# Substitutions in a nanobody against a nitrite reductase small subunit

The target was the nitrite reductase (NAD(P)H) small subunit from Dietzia: MGRRAPRRDRRLPGRRLIPGRGVAALLPDGRQVAVYKIDDDEVRALCNIDPVARAAVMSRGLVGDRAGEPAVISPIGKQAYALADGRGLDDPSHGLSVFPARVAADGTVFVATQPAVRHARVIAA

The starting nanobody, numbered sequentially along its chain, was: QVQLVESGGGLVQPGGSLRLSCAASGFTVRAYDMGWFRQDPGKEREFVAALFSVDGGTAYADSVKGRFTISRDNAKNTLYLQMNNPKPEDTAVYYCARLKSYFDEITTESVKYWGQGTQVTVSS

The structures, and whether each change helped or hurt binding, were computed predictions that no experiment checked.

1. The first candidate, D55N/D104E, ranked far lower than the starting design. The binder's Asp55, in CDR2, had rested against target Arg118, while Asp104, in CDR3, had only grazed target Met1, Ala5 and Pro6. The candidate could not be placed reliably on the target, so neither substitution could be singled out.

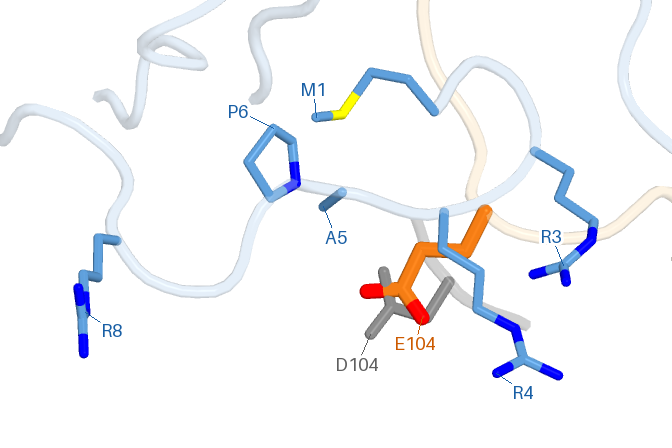
D104E near target Met1, Ala5 and Pro6, with the old side chain gray, the new one orange and target residues blue. The close-ups each come from a single predicted structure, whose polar contacts are dashed; some don't hold up in repeat predictions, and the text doesn't count them.

2. T58W was predicted to impair binding. The binder's Thr58, in CDR2, had made no lasting contact with the target. With the bulky tryptophan there, the binding mode became uncertain, leaving the loss unexplained.

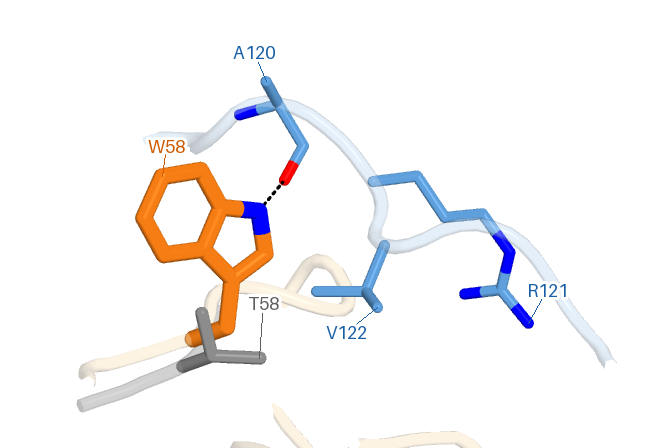
T58W with target Ala120, Arg121 and Val122.

3. With K100G/E105R, the modelled interaction got much weaker. In CDR3, Lys100 had brushed target Asp41 and Glu42, and Glu105 had brushed target Met1. No dependable complex emerged, though a flexible glycine or a reversed charge might have unsettled the loop.

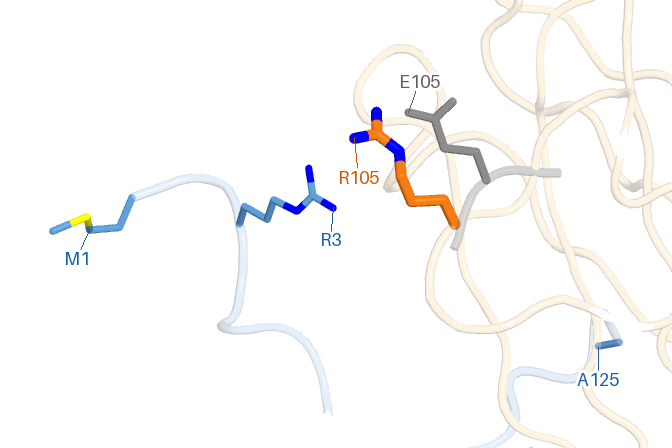
E105R with target Met1, Arg3 and Ala125.

4. S53H/D55N scored far below the running best, still the starting design. In CDR2, Ser53 had lain at the edge of target Ala84 and Asp85, with Asp55 against target Arg118. The new arrangement was too uncertain to show what histidine or asparagine did there.

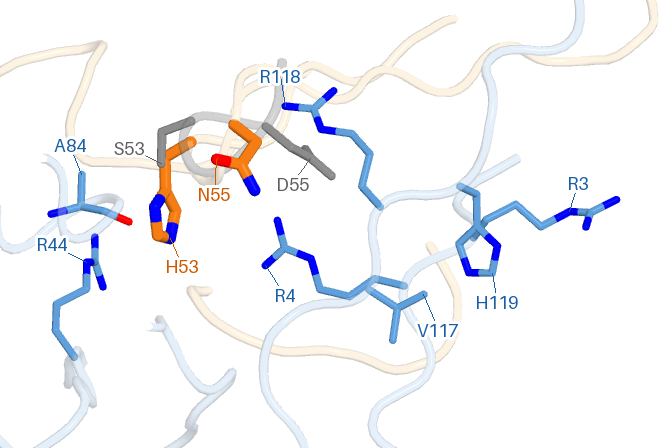
S53H/D55N with target Arg44, Ala84, Val117 and Arg118.

5. T28V/D55N ranked about level with the running best, which was retained. In CDR1, Thr28 had hydrogen-bonded to the backbone of target Ala67 and Gly68; valine, lacking the hydroxyl, leaned on Gly68 and Glu69 instead. The binder's Asn55 stayed against target Arg118 and added a hydrogen bond to the Val117 backbone, while the binder's Ser101 left target Arg102. Gains and losses may have cancelled.

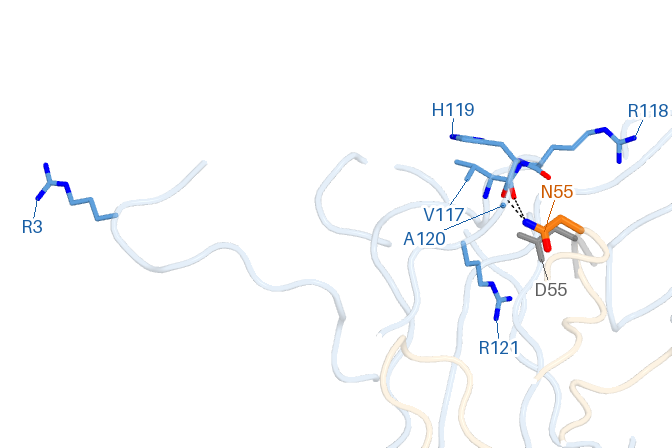
D55N with target Val117, Arg118 and His119.

6. T28V/D104E ranked lower. The binder's Val28 traded threonine's hydrogen bonding for contact with target Gly68, and the longer Glu104 reached target Arg4. The nanobody shifted, gaining a salt bridge from its Lys112 to target Glu42, but its Ser101 lost a hydrogen bond to the target's Val43 backbone. At target Arg102, the binder's Tyr102 took over from Ser101 and Phe103. This CDR3 rearrangement may have cost more than it returned.

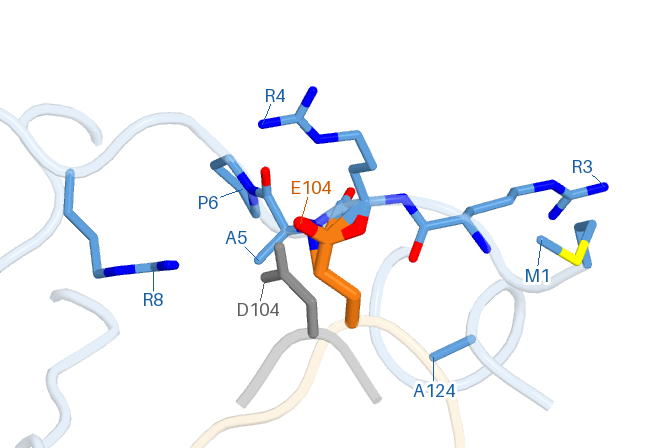
D104E with target Met1, Arg4, Ala5 and Pro6.

7. T28V/V54A was predicted to improve binding and became the running best. Val28 again lay against target Gly68. In CDR2, Val54 had pressed on target Val98 and Ala116, whereas alanine only skimmed them, along with Ala84 and Asp85. The nanobody moved, bringing its Tyr32 onto target Glu42. A smaller side chain may have let it settle better, though this pair alone could not assign credit.

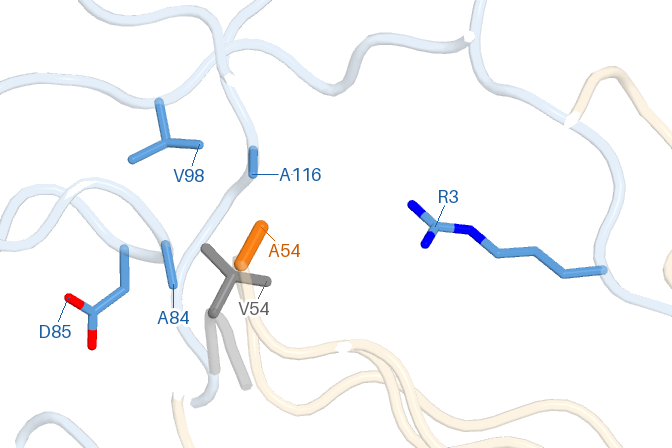
V54A with target Ala84, Asp85, Val98 and Ala116.

8. Adding S53H/F103P made the modelled interaction stronger, and both substitutions were carried forward. Where serine had hardly reached the target, His53 lay against target Arg44 and Ala84 and hydrogen-bonded to the Ala84 backbone, as suits a ring that is both flat and polar. In CDR3, proline gave up Phe103's faint contact with target Arg102 and Phe110. The binder shifted again, and target Glu42 exchanged a salt bridge with binder Arg98 for a hydrogen bond with binder Ser101. The histidine's contacts, a loop stiffened by proline, or both could have been responsible.

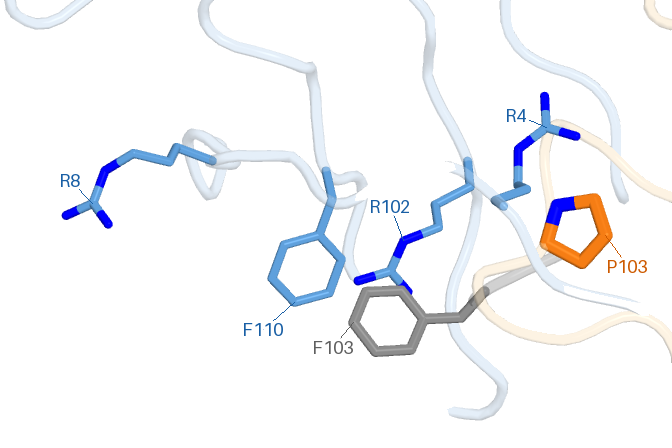
F103P with target Arg102 and Phe110.

9. G56L scored far below the new running best. The binder's Gly56 had no steady partner, and leucine reached target Ala116. However, the nanobody was displaced: its His53 lost the hydrogen bond to target Ala84, and its Ala54 slid from target Val98 to Ala84 and Asp85. The turn in CDR2 probably needed glycine's small size or backbone freedom.

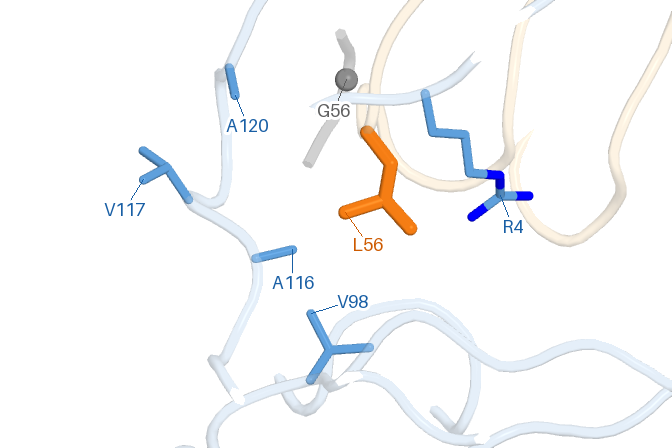
G56L with target Val98, Ala116 and Val117.

10. R30N/A31R was predicted to impair binding severely. In CDR1, Arg30 had lain against target Arg87 despite their like charges, and the Ala31 backbone had hydrogen-bonded to target Arg44. The candidate had no trustworthy placement, but a long, positive side chain at position 31 may have fitted poorly near that arginine.

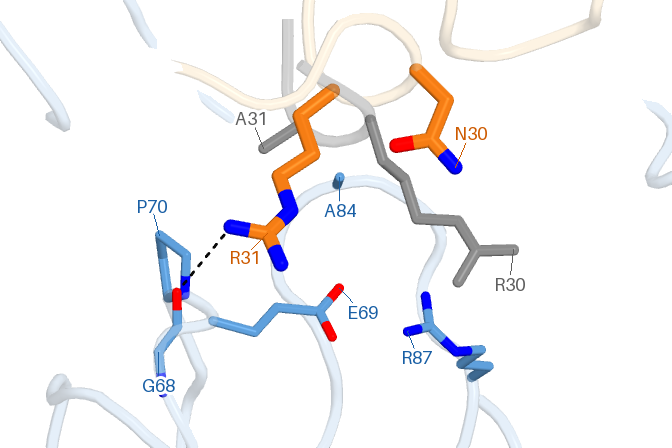
R30N/A31R with target Glu69, Ala84 and Arg87.

11. R30F/A54F ranked far lower. The binder's Phe30 kept the contact with target Arg87 without the charge repulsion, while Phe54 met target Arg4 and Ala116 in place of Val98. Binder Asp55 came off target Ala116, and binder Ser101 lost its hydrogen bond to target Glu42. Crowding in CDR2 was a plausible cause, though the substitutions were not separated.

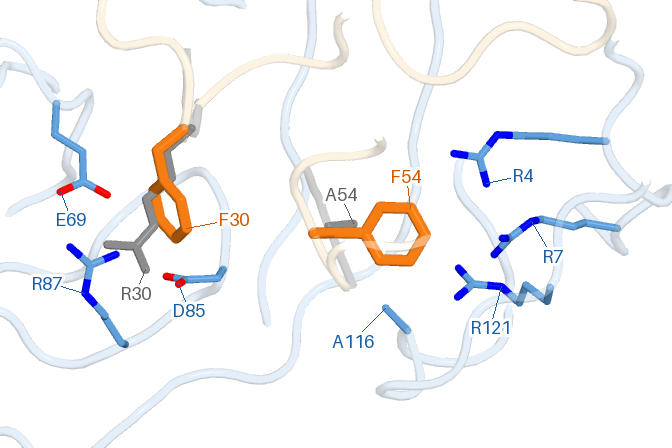
R30F/A54F with target Arg4, Arg87 and Ala116.

12. The modelled interaction got much weaker with A31Q/H53E. The binder's Ala31 and His53 had both engaged target Arg44, and His53 had also held Ala84. Glutamate might seem a natural partner for arginine, but it removed the ring and may have put negative charge near target Asp85. Without a reliable complex, that remained conjecture.

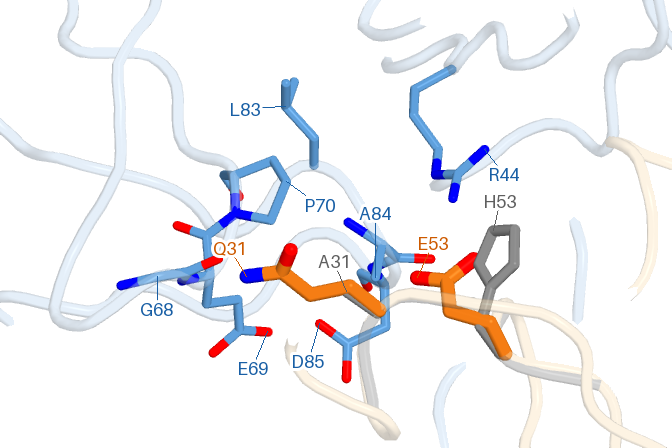
A31Q/H53E, laid onto the earlier design's pose, with target Arg44, Ala84 and Asp85.

13. D33T left predicted binding essentially unchanged and was not kept. Neither residue at this CDR1 position touched the target consistently. Elsewhere, target Glu42 switched from binder Ser101 to binder Arg98, and binder Val28 left target Glu69, apparently an even trade.

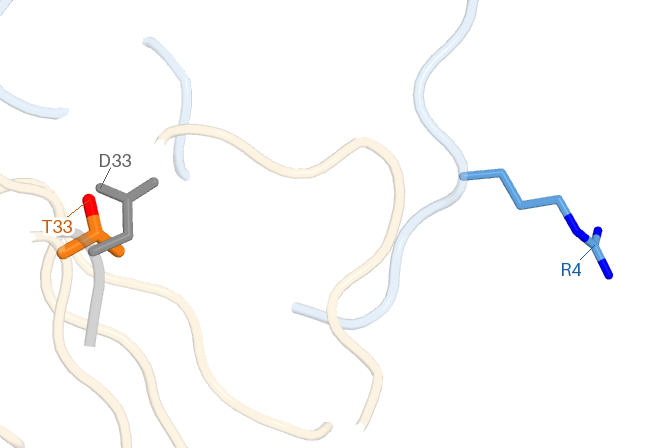
D33T with target Arg4.

14. S101F scored below the running best. In CDR3, Ser101 had hydrogen-bonded to target Glu42 and Arg44, whereas phenylalanine lay against target Val103 and Ala104. The binder also lost Tyr102's contact with target Pro100 and Asp104's salt bridge to target Arg102. Nonpolar contact, even with binder Arg98 again bridging to target Glu42, seemed a poor replacement for a small hydroxyl among charged residues.

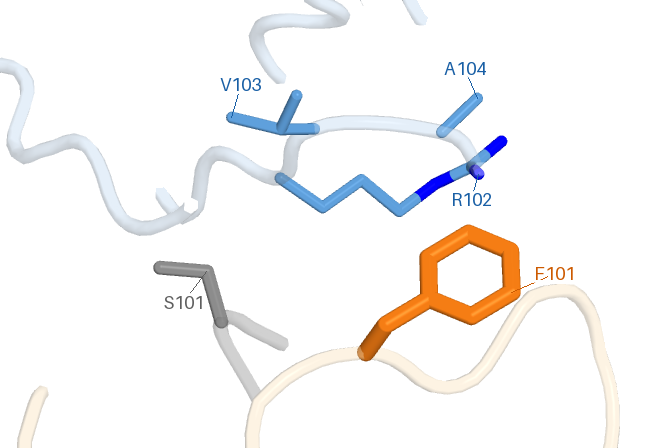
S101F, with the old binder laid onto the new pose, beside target Arg102, Val103 and Ala104.

15. For A54P/G56L, the prediction was a large loss of binding. The binder's Pro54 sat on target Ala84 and Asp85 instead of Val98, and Leu56 scarcely reached target Ala116, which binder Asp55 no longer contacted. G56L had been very costly alone, so proline's own effect was unclear.

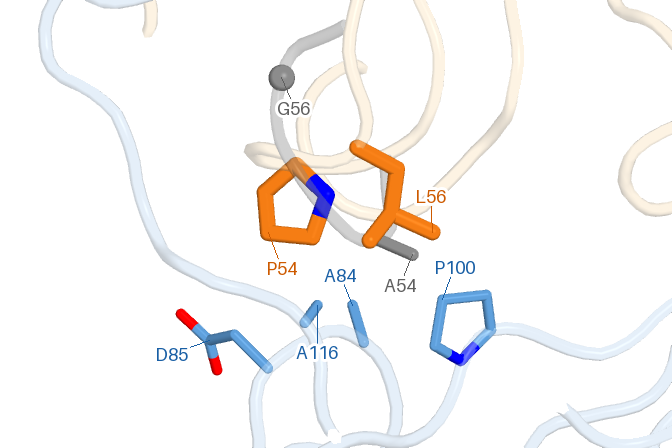
A54P/G56L, with the old binder laid onto the new pose, beside target Ala84, Asp85 and Ala116.

16. K100Y ranked higher and became the running best. The binder's Lys100 had only grazed target Asp41 and Glu42 despite its complementary charge, whereas tyrosine rested against Asp41. Nearby, binder Tyr102 gained contact with target Asp9, although binder Asp104 lost its salt bridge to target Arg102. A broad, rigid ring apparently served this acidic edge better than a flexible lysine.

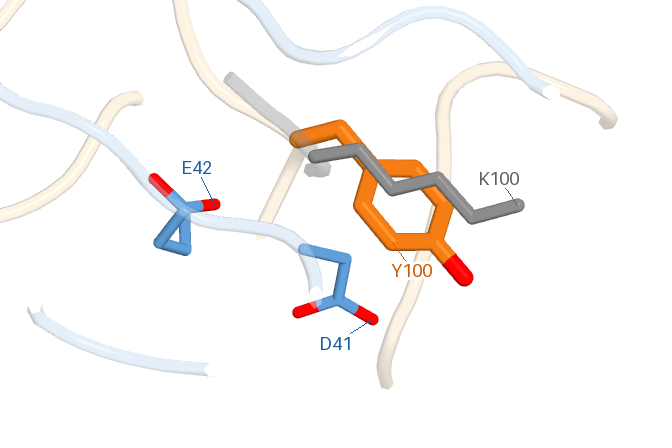
K100Y with target Asp41 and Glu42.

17. A54K/Y100E made the modelled interaction far weaker. The binder's Ala54 had touched target Val98, and its Tyr100 had covered target Asp41. No clear binding mode was found, but lysine beside a nonpolar residue and glutamate beside an acidic one were both plausible liabilities.

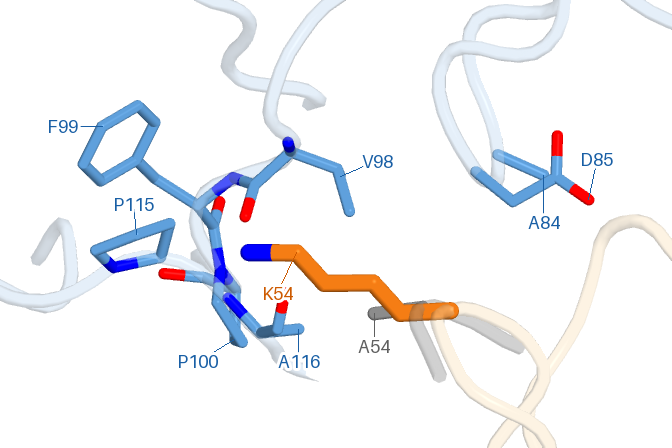
A54K, laid onto the earlier design's pose, with target Val98, Pro100 and Ala116.

18. A54V ranked lower than the running best. The restored valine touched target Pro100 and Ala116 as well as alanine's partner, Val98. Salt bridges also formed from binder Arg30, Arg98 and Asp104 to target Asp85, Asp39 and Arg102, respectively. These added contacts did not explain the decline, but the single substitution isolated a predicted preference for alanine over valine.

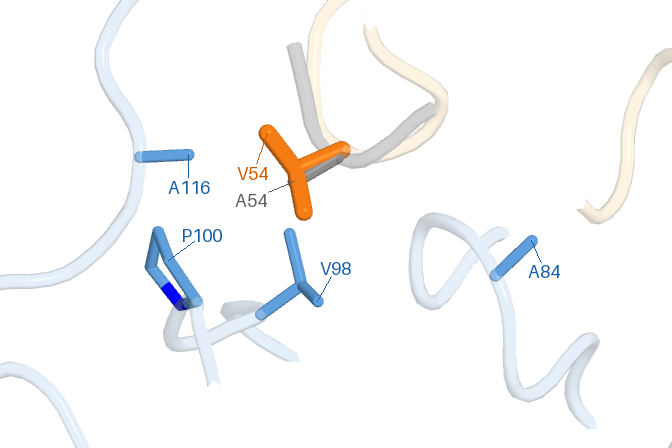
A54V with target Val98, Pro100 and Ala116.

The best design overall was candidate 16, carrying T28V/S53H/V54A/K100Y/F103P. It ranked far higher than the start, and its interface was modelled with confidence. Its sequence was: QVQLVESGGGLVQPGGSLRLSCAASGFVVRAYDMGWFRQDPGKEREFVAALFHADGGTAYADSVKGRFTISRDNAKNTLYLQMNNPKPEDTAVYYCARLYSYPDEITTESVKYWGQGTQVTVSS

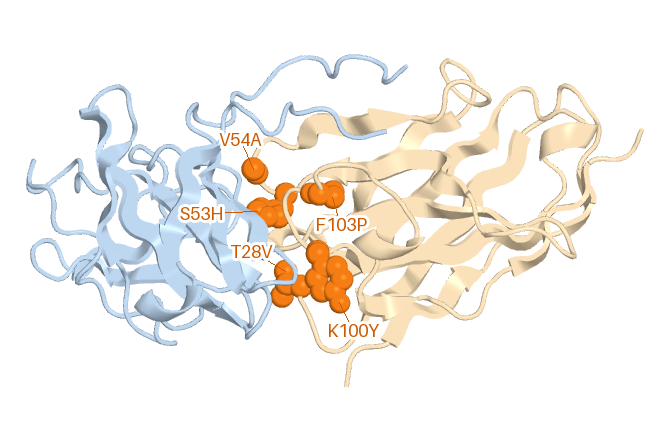
The whole final complex, with the target pale blue, the binder pale orange and side chains that differ from the start as orange spheres.

For this target, the predictions favored a compact CDR2, with His53 against target Arg44 and Ala84, a small Ala54 on target Val98, and glycine at 56. Between them, Asp55 formed a salt bridge with target Arg3. In CDR3 they favored an aromatic Tyr100 on target Asp41 and a small, polar Ser101 bonding to target Glu42 and Arg44. The binder's Tyr102 spanned target Asp9, Pro100, Ala101, Arg102 and Ala112, and its Lys112 paired with target Asp39 and Asp41, though neither position was varied. CDR1 contributed Val28 on target Gly68 and Glu69, Arg30 on target Arg87, the Ala31 backbone at target Arg44, and Tyr32 on target Glu42. Val28, His53 and Pro103 arrived in paired substitutions, so their separate worth stayed uncertain.

The predictions disfavored valine at binder position 54, leucine at 56, tryptophan at 58 and phenylalanine at 101. They also went against pairs that enlarged Ala31 or Ala54, or put glutamate at 53 or 100. Extra contacts, even salt bridges, were no guarantee of stronger predicted binding.